The target is a PqqD family protein from a Gammaproteobacteria bacterium.

Target sequence: MADYDLAMTVTRHIALSPKAICQEVHGEMVILDMESEQYFSLNEVGSKLWRLLESDSNLSLAIIGLLDQYEVEGNQLRRDVELLVAELISAGLVSESHVAN

Starting antibody Fv, with VH and VL each numbered sequentially: VH: EVQLVESGGGLVQPGGSLRLSCATSGFNFSTYFMSWVRQAPGKGLVWIGEVDVDGDDTNYTPSLKDQFTISRDNAKNTLYLQMNSLRAEDTAVYYCTRRGARFLENYDGNKDYWGQGTLVTVSS VL: DIQMTQSPSSLSASVGDRVTITCRASQDISSYLNWYQQKPGKAPKLLIYYADKLASGVPSRFSGSGSGTDFTFTISSLQPEDIATYYCQQDYDSVYTFGQGTKLEIK

Here is the predicted structure of the unmutated complex.
């Protein structure tokens, strides 16, 4: 059983920066921060996460959406998502907020 | 330049304790999971465990979890390994590592980094 | 935890040879399999991740393939600097495990 059990006291939201410009190239997302002029490339799984977050900023729902599409142990997927989110926050491309449940 | 520098290794008596440190620089330490791996002389690599970005969650190889504790101090950019009840089979080079994010293809954050290791010798 | 078995344990080959190393997982790990190179006296270096993705800066003569339980690492044309021990590692679950290693020597 993955450690993403729904007994949580807060809901994490990942808001995409309005200054980020996104373009798909050969099925993978390229993100340009217009303010810093830095770019990031996301592989297929990272691009899918980005699109899920564009649609709904709830991180737990995005992770569930990925688990429905990929044969992966849930803890491994959650770990990779956390690393990606931390990198995107550090680059200023997303921000995190919490909503009490 | 990313640097991981282990320290605190040395000779210790069986049953003893030792705390290893890994000083980091050249990257935003607080945004990365960190891990410890060991390698006994002439033997293969053994993953010890990892700690998440804020130190709240840890995972360990089950046979080692009662003996080892991984922690971090993000204000000091330092990873720690507390080792207890040491035995001769714990003699090894201990590496700290930073695992890269696998979703970012063109960003330095998708690279793995390893320190040069610190030797721990458990002997009478 | 997931056991990783490498074959062969050691191997000797000539410069220019194609070298193949295999790794078998004790359960299905999808494609969550990495290959590391360790030269004598040095820390390991990631070569391949997610079964077949080449890490940044790694020469194209290195490649990986496979999914599920059976994985293959290939050096297409062995070079003198490729003398090393090679390890597979699964990162499918929360406890990562390495294979026992394959020592590669030049004839």

All structures and binding effects described here are computed, not measured.

## Variant 1: VH L104→R

The first template is the starting design, which has no reliable pose, so the partners of L104 in CDR-H3 are unknown. Arginine here is predicted to bind worse and is not kept. The pose remains uncertain, leaving no contacts to explain why.

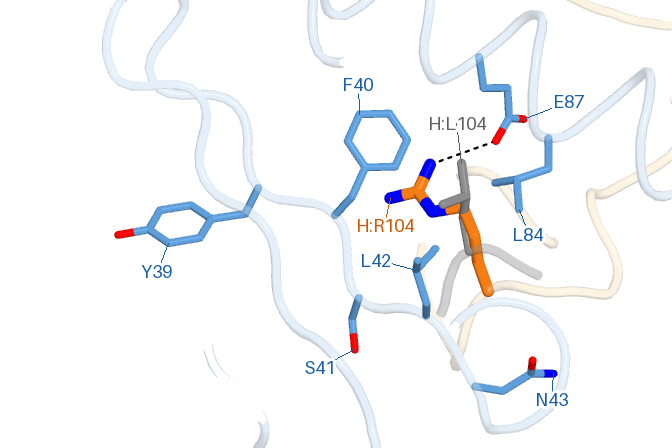
VH L104→R with target residues Y39 to N43, L84 and E87; in close-ups the old side chain is gray, the new one orange and the target blue. Only one of the repeated predictions is pictured each time, with dashes for its possible hydrogen bonds; a bond that most other predictions lack is treated as absent in the text.

## Variant 2: VH unchanged, VL D91→R

This substitution reverses a charge in CDR-L3, at a position with no assignable contacts. The variant ranks worse and is dropped. It too fails to dock convincingly.

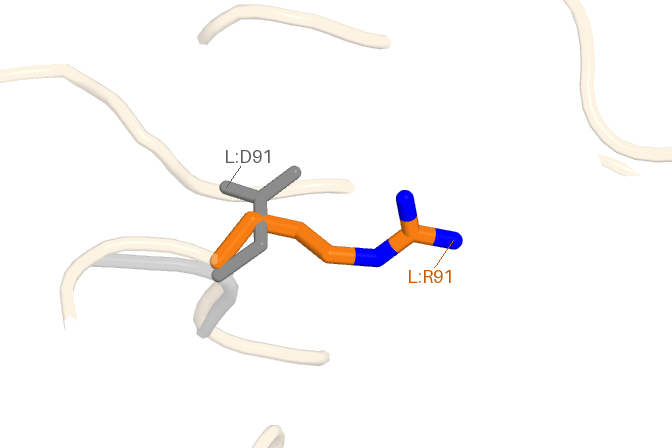
VL D91→R, with the old binder overlaid on the new pose and no target residue close enough to draw.

## Variant 3: VH A101→V/F103→M

In the still unplaced CDR-H3, alanine becomes branched and an aromatic ring becomes a flexible chain. The pair is computed to be unfavorable and is discarded. No dependable pose emerges, and the two effects cannot be separated.

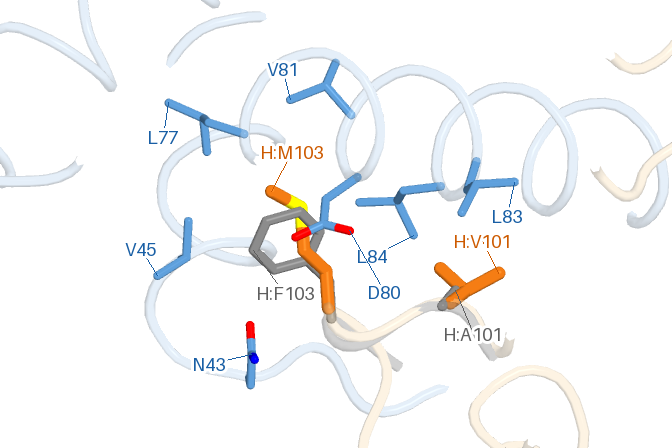
VH A101→V/F103→M with target N43, V45, L77, D80, V81, L83 and L84.

## Variant 4: VH R99→P

R99, near the start of CDR-H3, likewise has no defined partners. Proline is predicted to improve binding, and this variant becomes the template. A credible pose appears, with P99 against R79 and L83 of a target helix. Proline may restrain the loop while removing a positive charge that would sit poorly beside target R79.

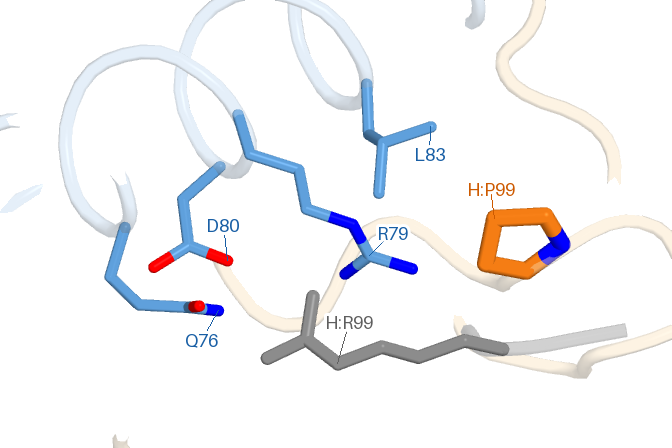
VH R99→P with target Q76, R79, D80 and L83.

## Variant 5: VH P99→M/VL Y92→W

VH P99 rests on target R79 and L83, while VL Y92 in CDR-L3 grazes target E73 and Q76. The variant is predicted to bind worse, so the template stands. The pose shifts: M99 only brushes R79, W92 meets target E71, and VH E50 loses its packing on R79. Either larger side chain could be responsible.

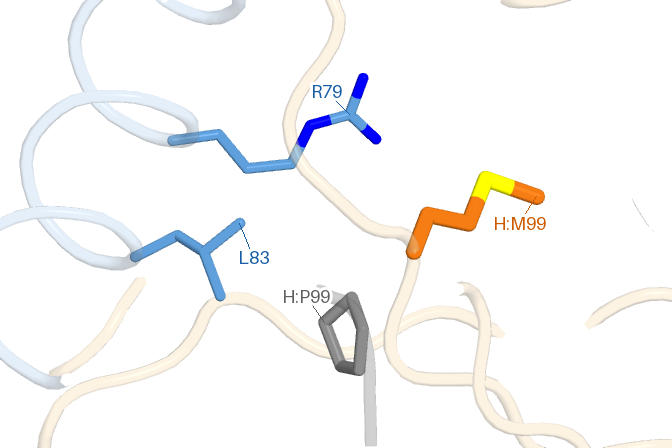
VH P99→M with target R79 and L83.

## Variant 6: VH D54→S

D54 in CDR-H2 has no persistent contact with the target. Serine ranks about the same and is not adopted here. It also finds no partner, consistent with a position outside the interface.

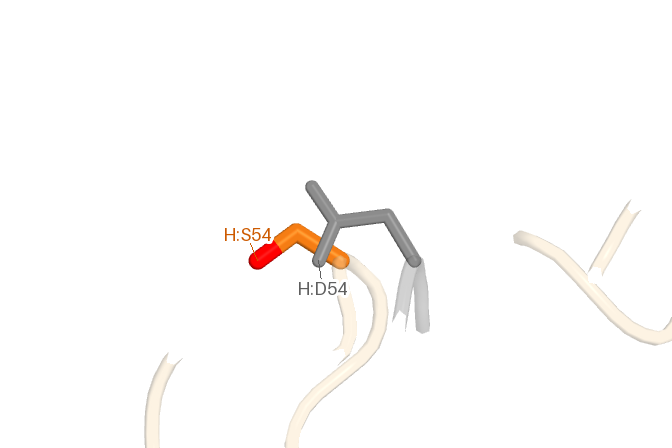
VH D54→S, with no target residue close enough to draw.

## Variant 7: VH D52→S

Nearby D52 also lacks a stable partner. Predicted binding is essentially unchanged, and the template is retained. S52 stays clear of the target, and new packing of VH L104 on target F40 brings no evident benefit.

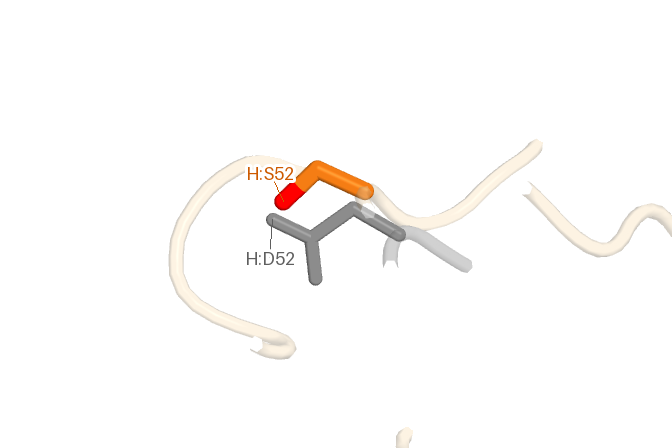
VH D52→S, with no target residue near enough to show.

## Variant 8: VH D54→S/E105→Q

D54 makes no steady contact. E105 in CDR-H3 pairs its backbone with target S41 and packs on N43, but lies near the like charge of target E28. The variant ranks better, and both substitutions enter the template.

Q105 keeps the backbone pairing, hydrogen-bonds to target E28, S41 and the L42 backbone, and packs along S41 to N43. VL D91 loses a backbone hydrogen bond to target Q76. Because D54→S alone was neutral, the gain probably comes from glutamine, whose amide can donate a hydrogen bond to the carboxylate that glutamate would repel.

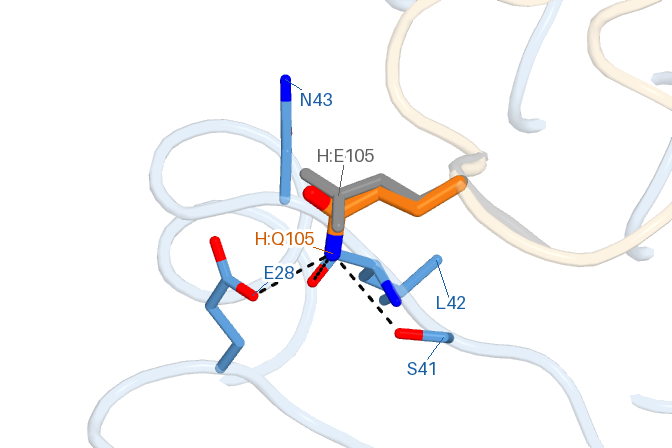
VH E105→Q with target E28, S41, L42 and N43.

## Variant 9: VH F33→S/VL Y92→F

VH F33 in CDR-H1 lies against target R79 and E82, and VL Y92 just reaches target Q76. These substitutions are predicted to impair binding severely and are rejected. The pose becomes unreliable. Losing the VH ring seems likelier to matter than losing the peripheral VL hydroxyl, though neither is tested alone.

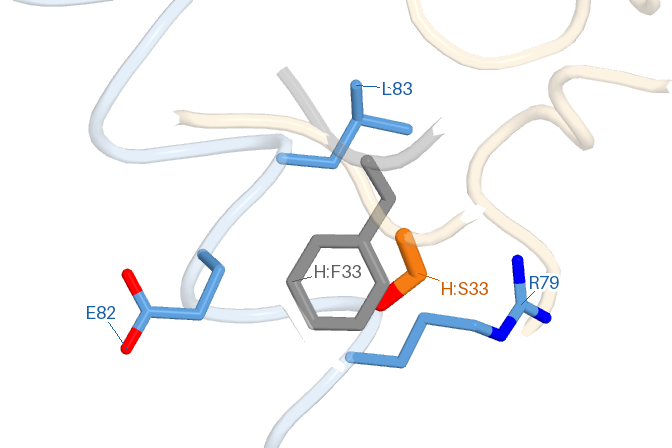
VH F33→S with target R79, E82 and L83.

## Variant 10: VH L104→I

In the template, L104 packs against target L42, L84 and E87. Its isomer ranks far worse and is not retained. I104 still touches L84 and E87 but no longer L42. Branching next to the backbone may keep it from spanning the target's strand and helix as leucine does.

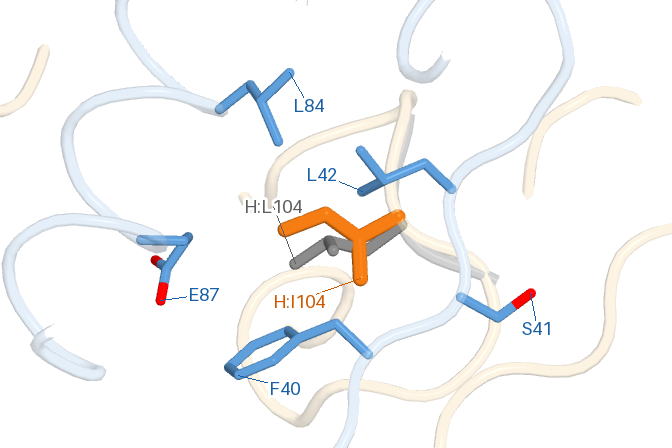
VH L104→I with target F40, S41, L42, L84 and E87.

## Variant 11: VH A101→G/F103→V

A101 contacts target L83. F103 pairs its backbone with target N43 and nestles among N43, V45, G46, L77, D80 and L84. Shrinking both is computed to be strongly unfavorable, and the template stays. No trustworthy pose remains. Valine probably underfills the phenylalanine site, but added flexibility from glycine may also contribute.

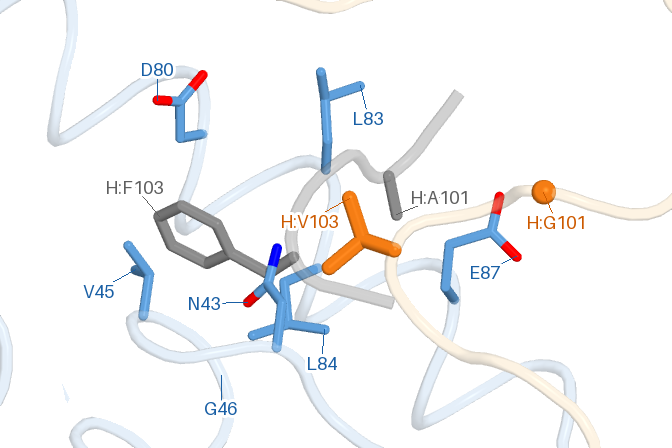
VH A101→G/F103→V with target N43, V45, G46, D80, L83, L84 and E87.

## Variant 12: VH Q105→R

Q105 hydrogen-bonds to target E28, S41 and the L42 backbone. With arginine, the design is predicted to bind much worse, so glutamine remains. The pose is no longer well defined. Although arginine could in principle pair with E28, the site appears to prefer a shorter, neutral amide to either charged residue tried.

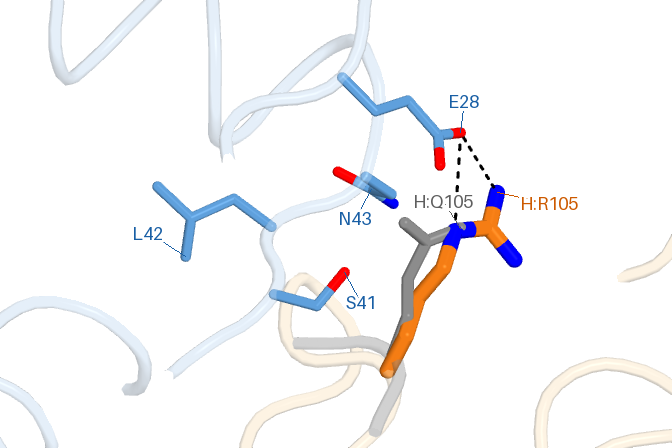
VH Q105→R with target E28, S41, L42 and N43.

## Variant 13: VH P99→T/R102→W

P99 sits on target R79 and L83, while R102 packs on target Q76 and D80 and forms a salt bridge with D80. The variant ranks far worse and is set aside. In a shifted pose, T99 hydrogen-bonds to R79, W102 merely skims target N43 and D80, and VH F103 loses its backbone pairing with N43. The missing salt bridge and the loss of proline's rigidity are both plausible causes.

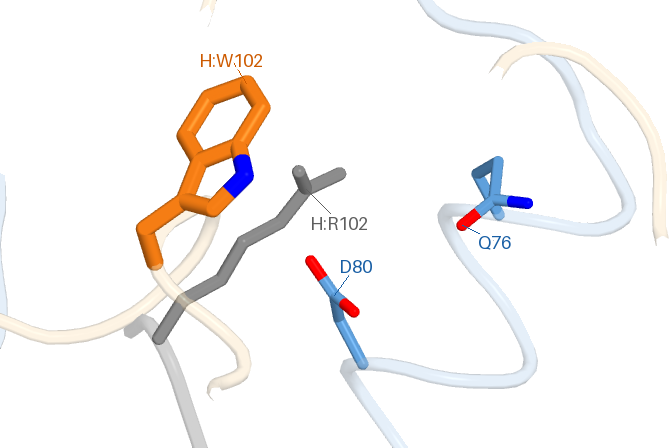
VH R102→W with target Q76 and D80.

## Variant 14: VH G109→A

G109 in CDR-H3 makes only glancing contact with target E87. Adding a methyl group is predicted to impair binding greatly, and glycine is kept. A109 has no lasting contact, the pose moves, and VH Y32 loses its packing on target A86 and E87 and its hydrogen bond to E87. The loop may need a backbone shape or tight clearance that glycine allows.

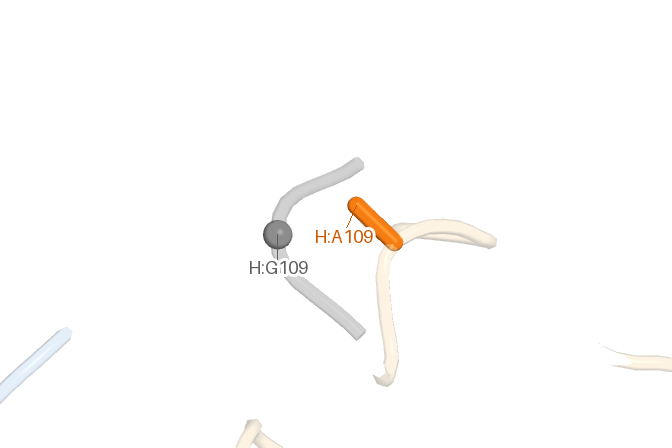
VH G109→A, with the old binder overlaid on the new pose and no target residue close enough to draw.

## Variant 15: VH L104→Q

This substitution puts an amide where leucine meets target L42, L84 and E87. It is computed to be highly unfavorable and is dropped. The model loses its well-defined pose. Taken with arginine and isoleucine, the result suggests that this position needs both leucine's hydrophobicity and its shape.

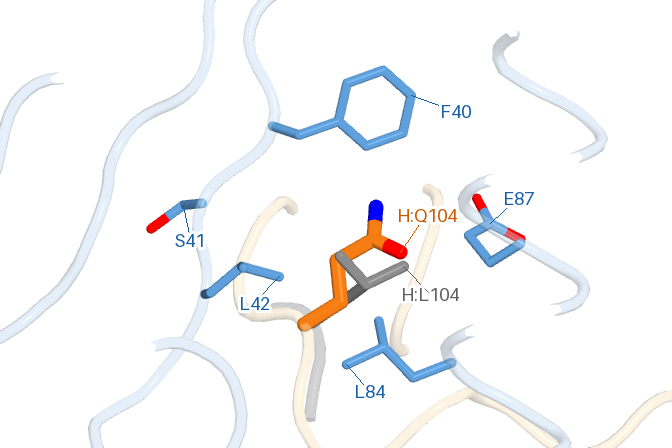
VH L104→Q with target F40, S41, L42, L84 and E87.

## Variant 16: VH A101→T/VL D93→T

VH A101 packs on target L83, and VL D93 in CDR-L3 lightly contacts target Q76. The pair ranks much worse, leaving the template unchanged. T101 keeps L83 and hydrogen-bonds to the target D80 backbone, while T93 grazes target E73 and Q76. Despite other new contacts, VH P99 loses L83, F103 loses its packing on target N43, and Q105 its bond to the target L42 backbone. Threonine may crowd CDR-H3, but a VL contribution cannot be excluded.

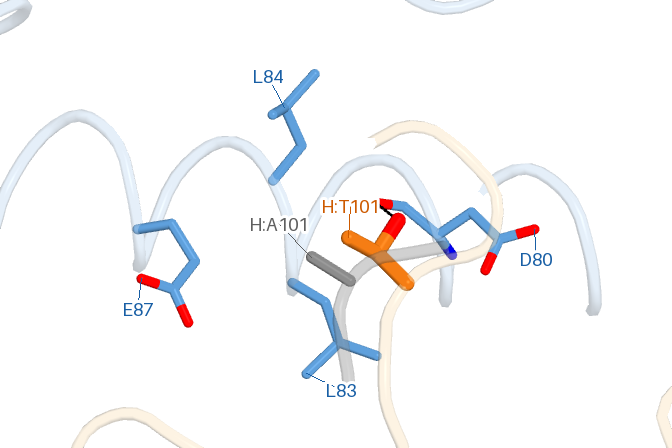
VH A101→T with target D80, L83, L84 and E87.

## Variant 17: VH F33→W

F33 packs on target R79 and E82. Tryptophan is predicted to bind far better and joins the template. W33 lies against target R78 and R79 and hydrogen-bonds to E82. VL D91 regains its backbone bond to target Q76, while VH E50 and R102 lose packing on R79 and Q76, respectively. The indole probably suits this site because it offers the arginines a broader aromatic face and the glutamate an NH donor.

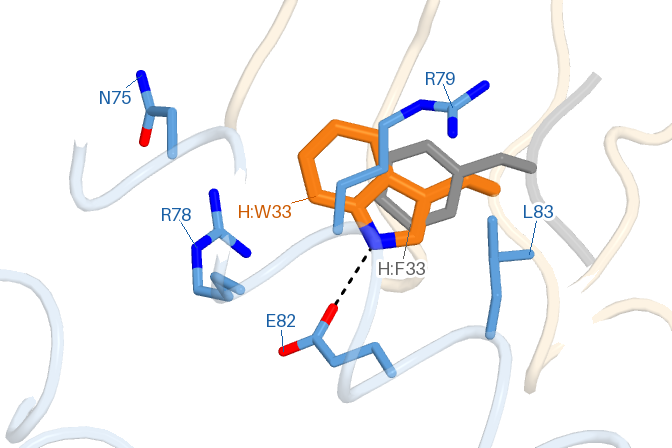
VH F33→W with target N75, R78, R79, E82 and L83.

## Variant 18: VH D52→S

In the current template, D52 forms a salt bridge with target R78. Serine makes no appreciable difference to predicted binding and is not carried forward. S52 has only marginal contact with R78. The bridge appears dispensable, perhaps because VH D57 also pairs with that arginine in the template.

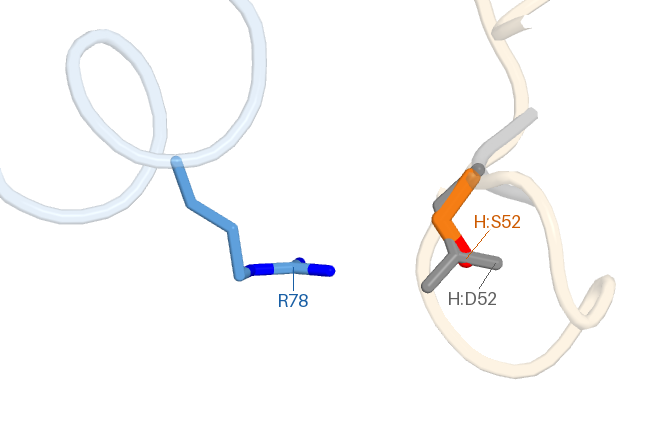
VH D52→S with target R78.

## What the predictions favor

The best design is variant 17, carrying VH F33→W/D54→S/R99→P/E105→Q with VL unchanged. It has a confidently modelled interface and ranks far better than the start.

Final sequence: VH: EVQLVESGGGLVQPGGSLRLSCATSGFNFSTYWMSWVRQAPGKGLVWIGEVDVSGDDTNYTPSLKDQFTISRDNAKNTLYLQMNSLRAEDTAVYYCTRPGARFLQNYDGNKDYWGQGTLVTVSS VL: DIQMTQSPSSLSASVGDRVTITCRASQDISSYLNWYQQKPGKAPKLLIYYADKLASGVPSRFSGSGSGTDFTFTISSLQPEDIATYYCQQDYDSVYTFGQGTKLEIK

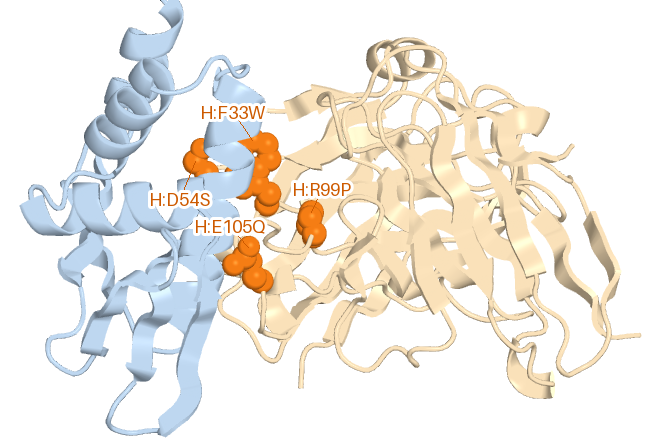
The final complex, with the target pale blue, the binder pale orange and side chains that differ from the start as orange spheres.

The predictions favor a CDR-H3 that bridges the target's F40–L42 strand and the helix bearing R78–E87. It places aromatic VH F103 among target V45, G46, L77, V81 and L84, and leucine at VH 104 against L84 and E87. A neutral amide at VH 105 bonds to target E28 and the strand, with VH N106 and Y107 covering F40. Proline at VH 99, small A101 and glycine at 109 probably help seat the loop.

Along the helix, the models favor tryptophan at VH 33 against target R78, R79 and E82. Complementary charges surround it: VH E50 pairs with target R79, D57 with R78, R102 with D80, and R98 with E87, which also hydrogen-bonds to VH Y32. VL contributes modestly, through D91 at target Q76 and Y96 at R79. VH 52 and 54 tolerate serine.

The predictions argue against either charge at VH 105, polar or β-branched residues at 104, arginine at 99 and a side chain at 109. Smaller residues at VH 33 or 103 and replacement of A101 or R102 also look unfavorable, although those substitutions appear only in combination with others.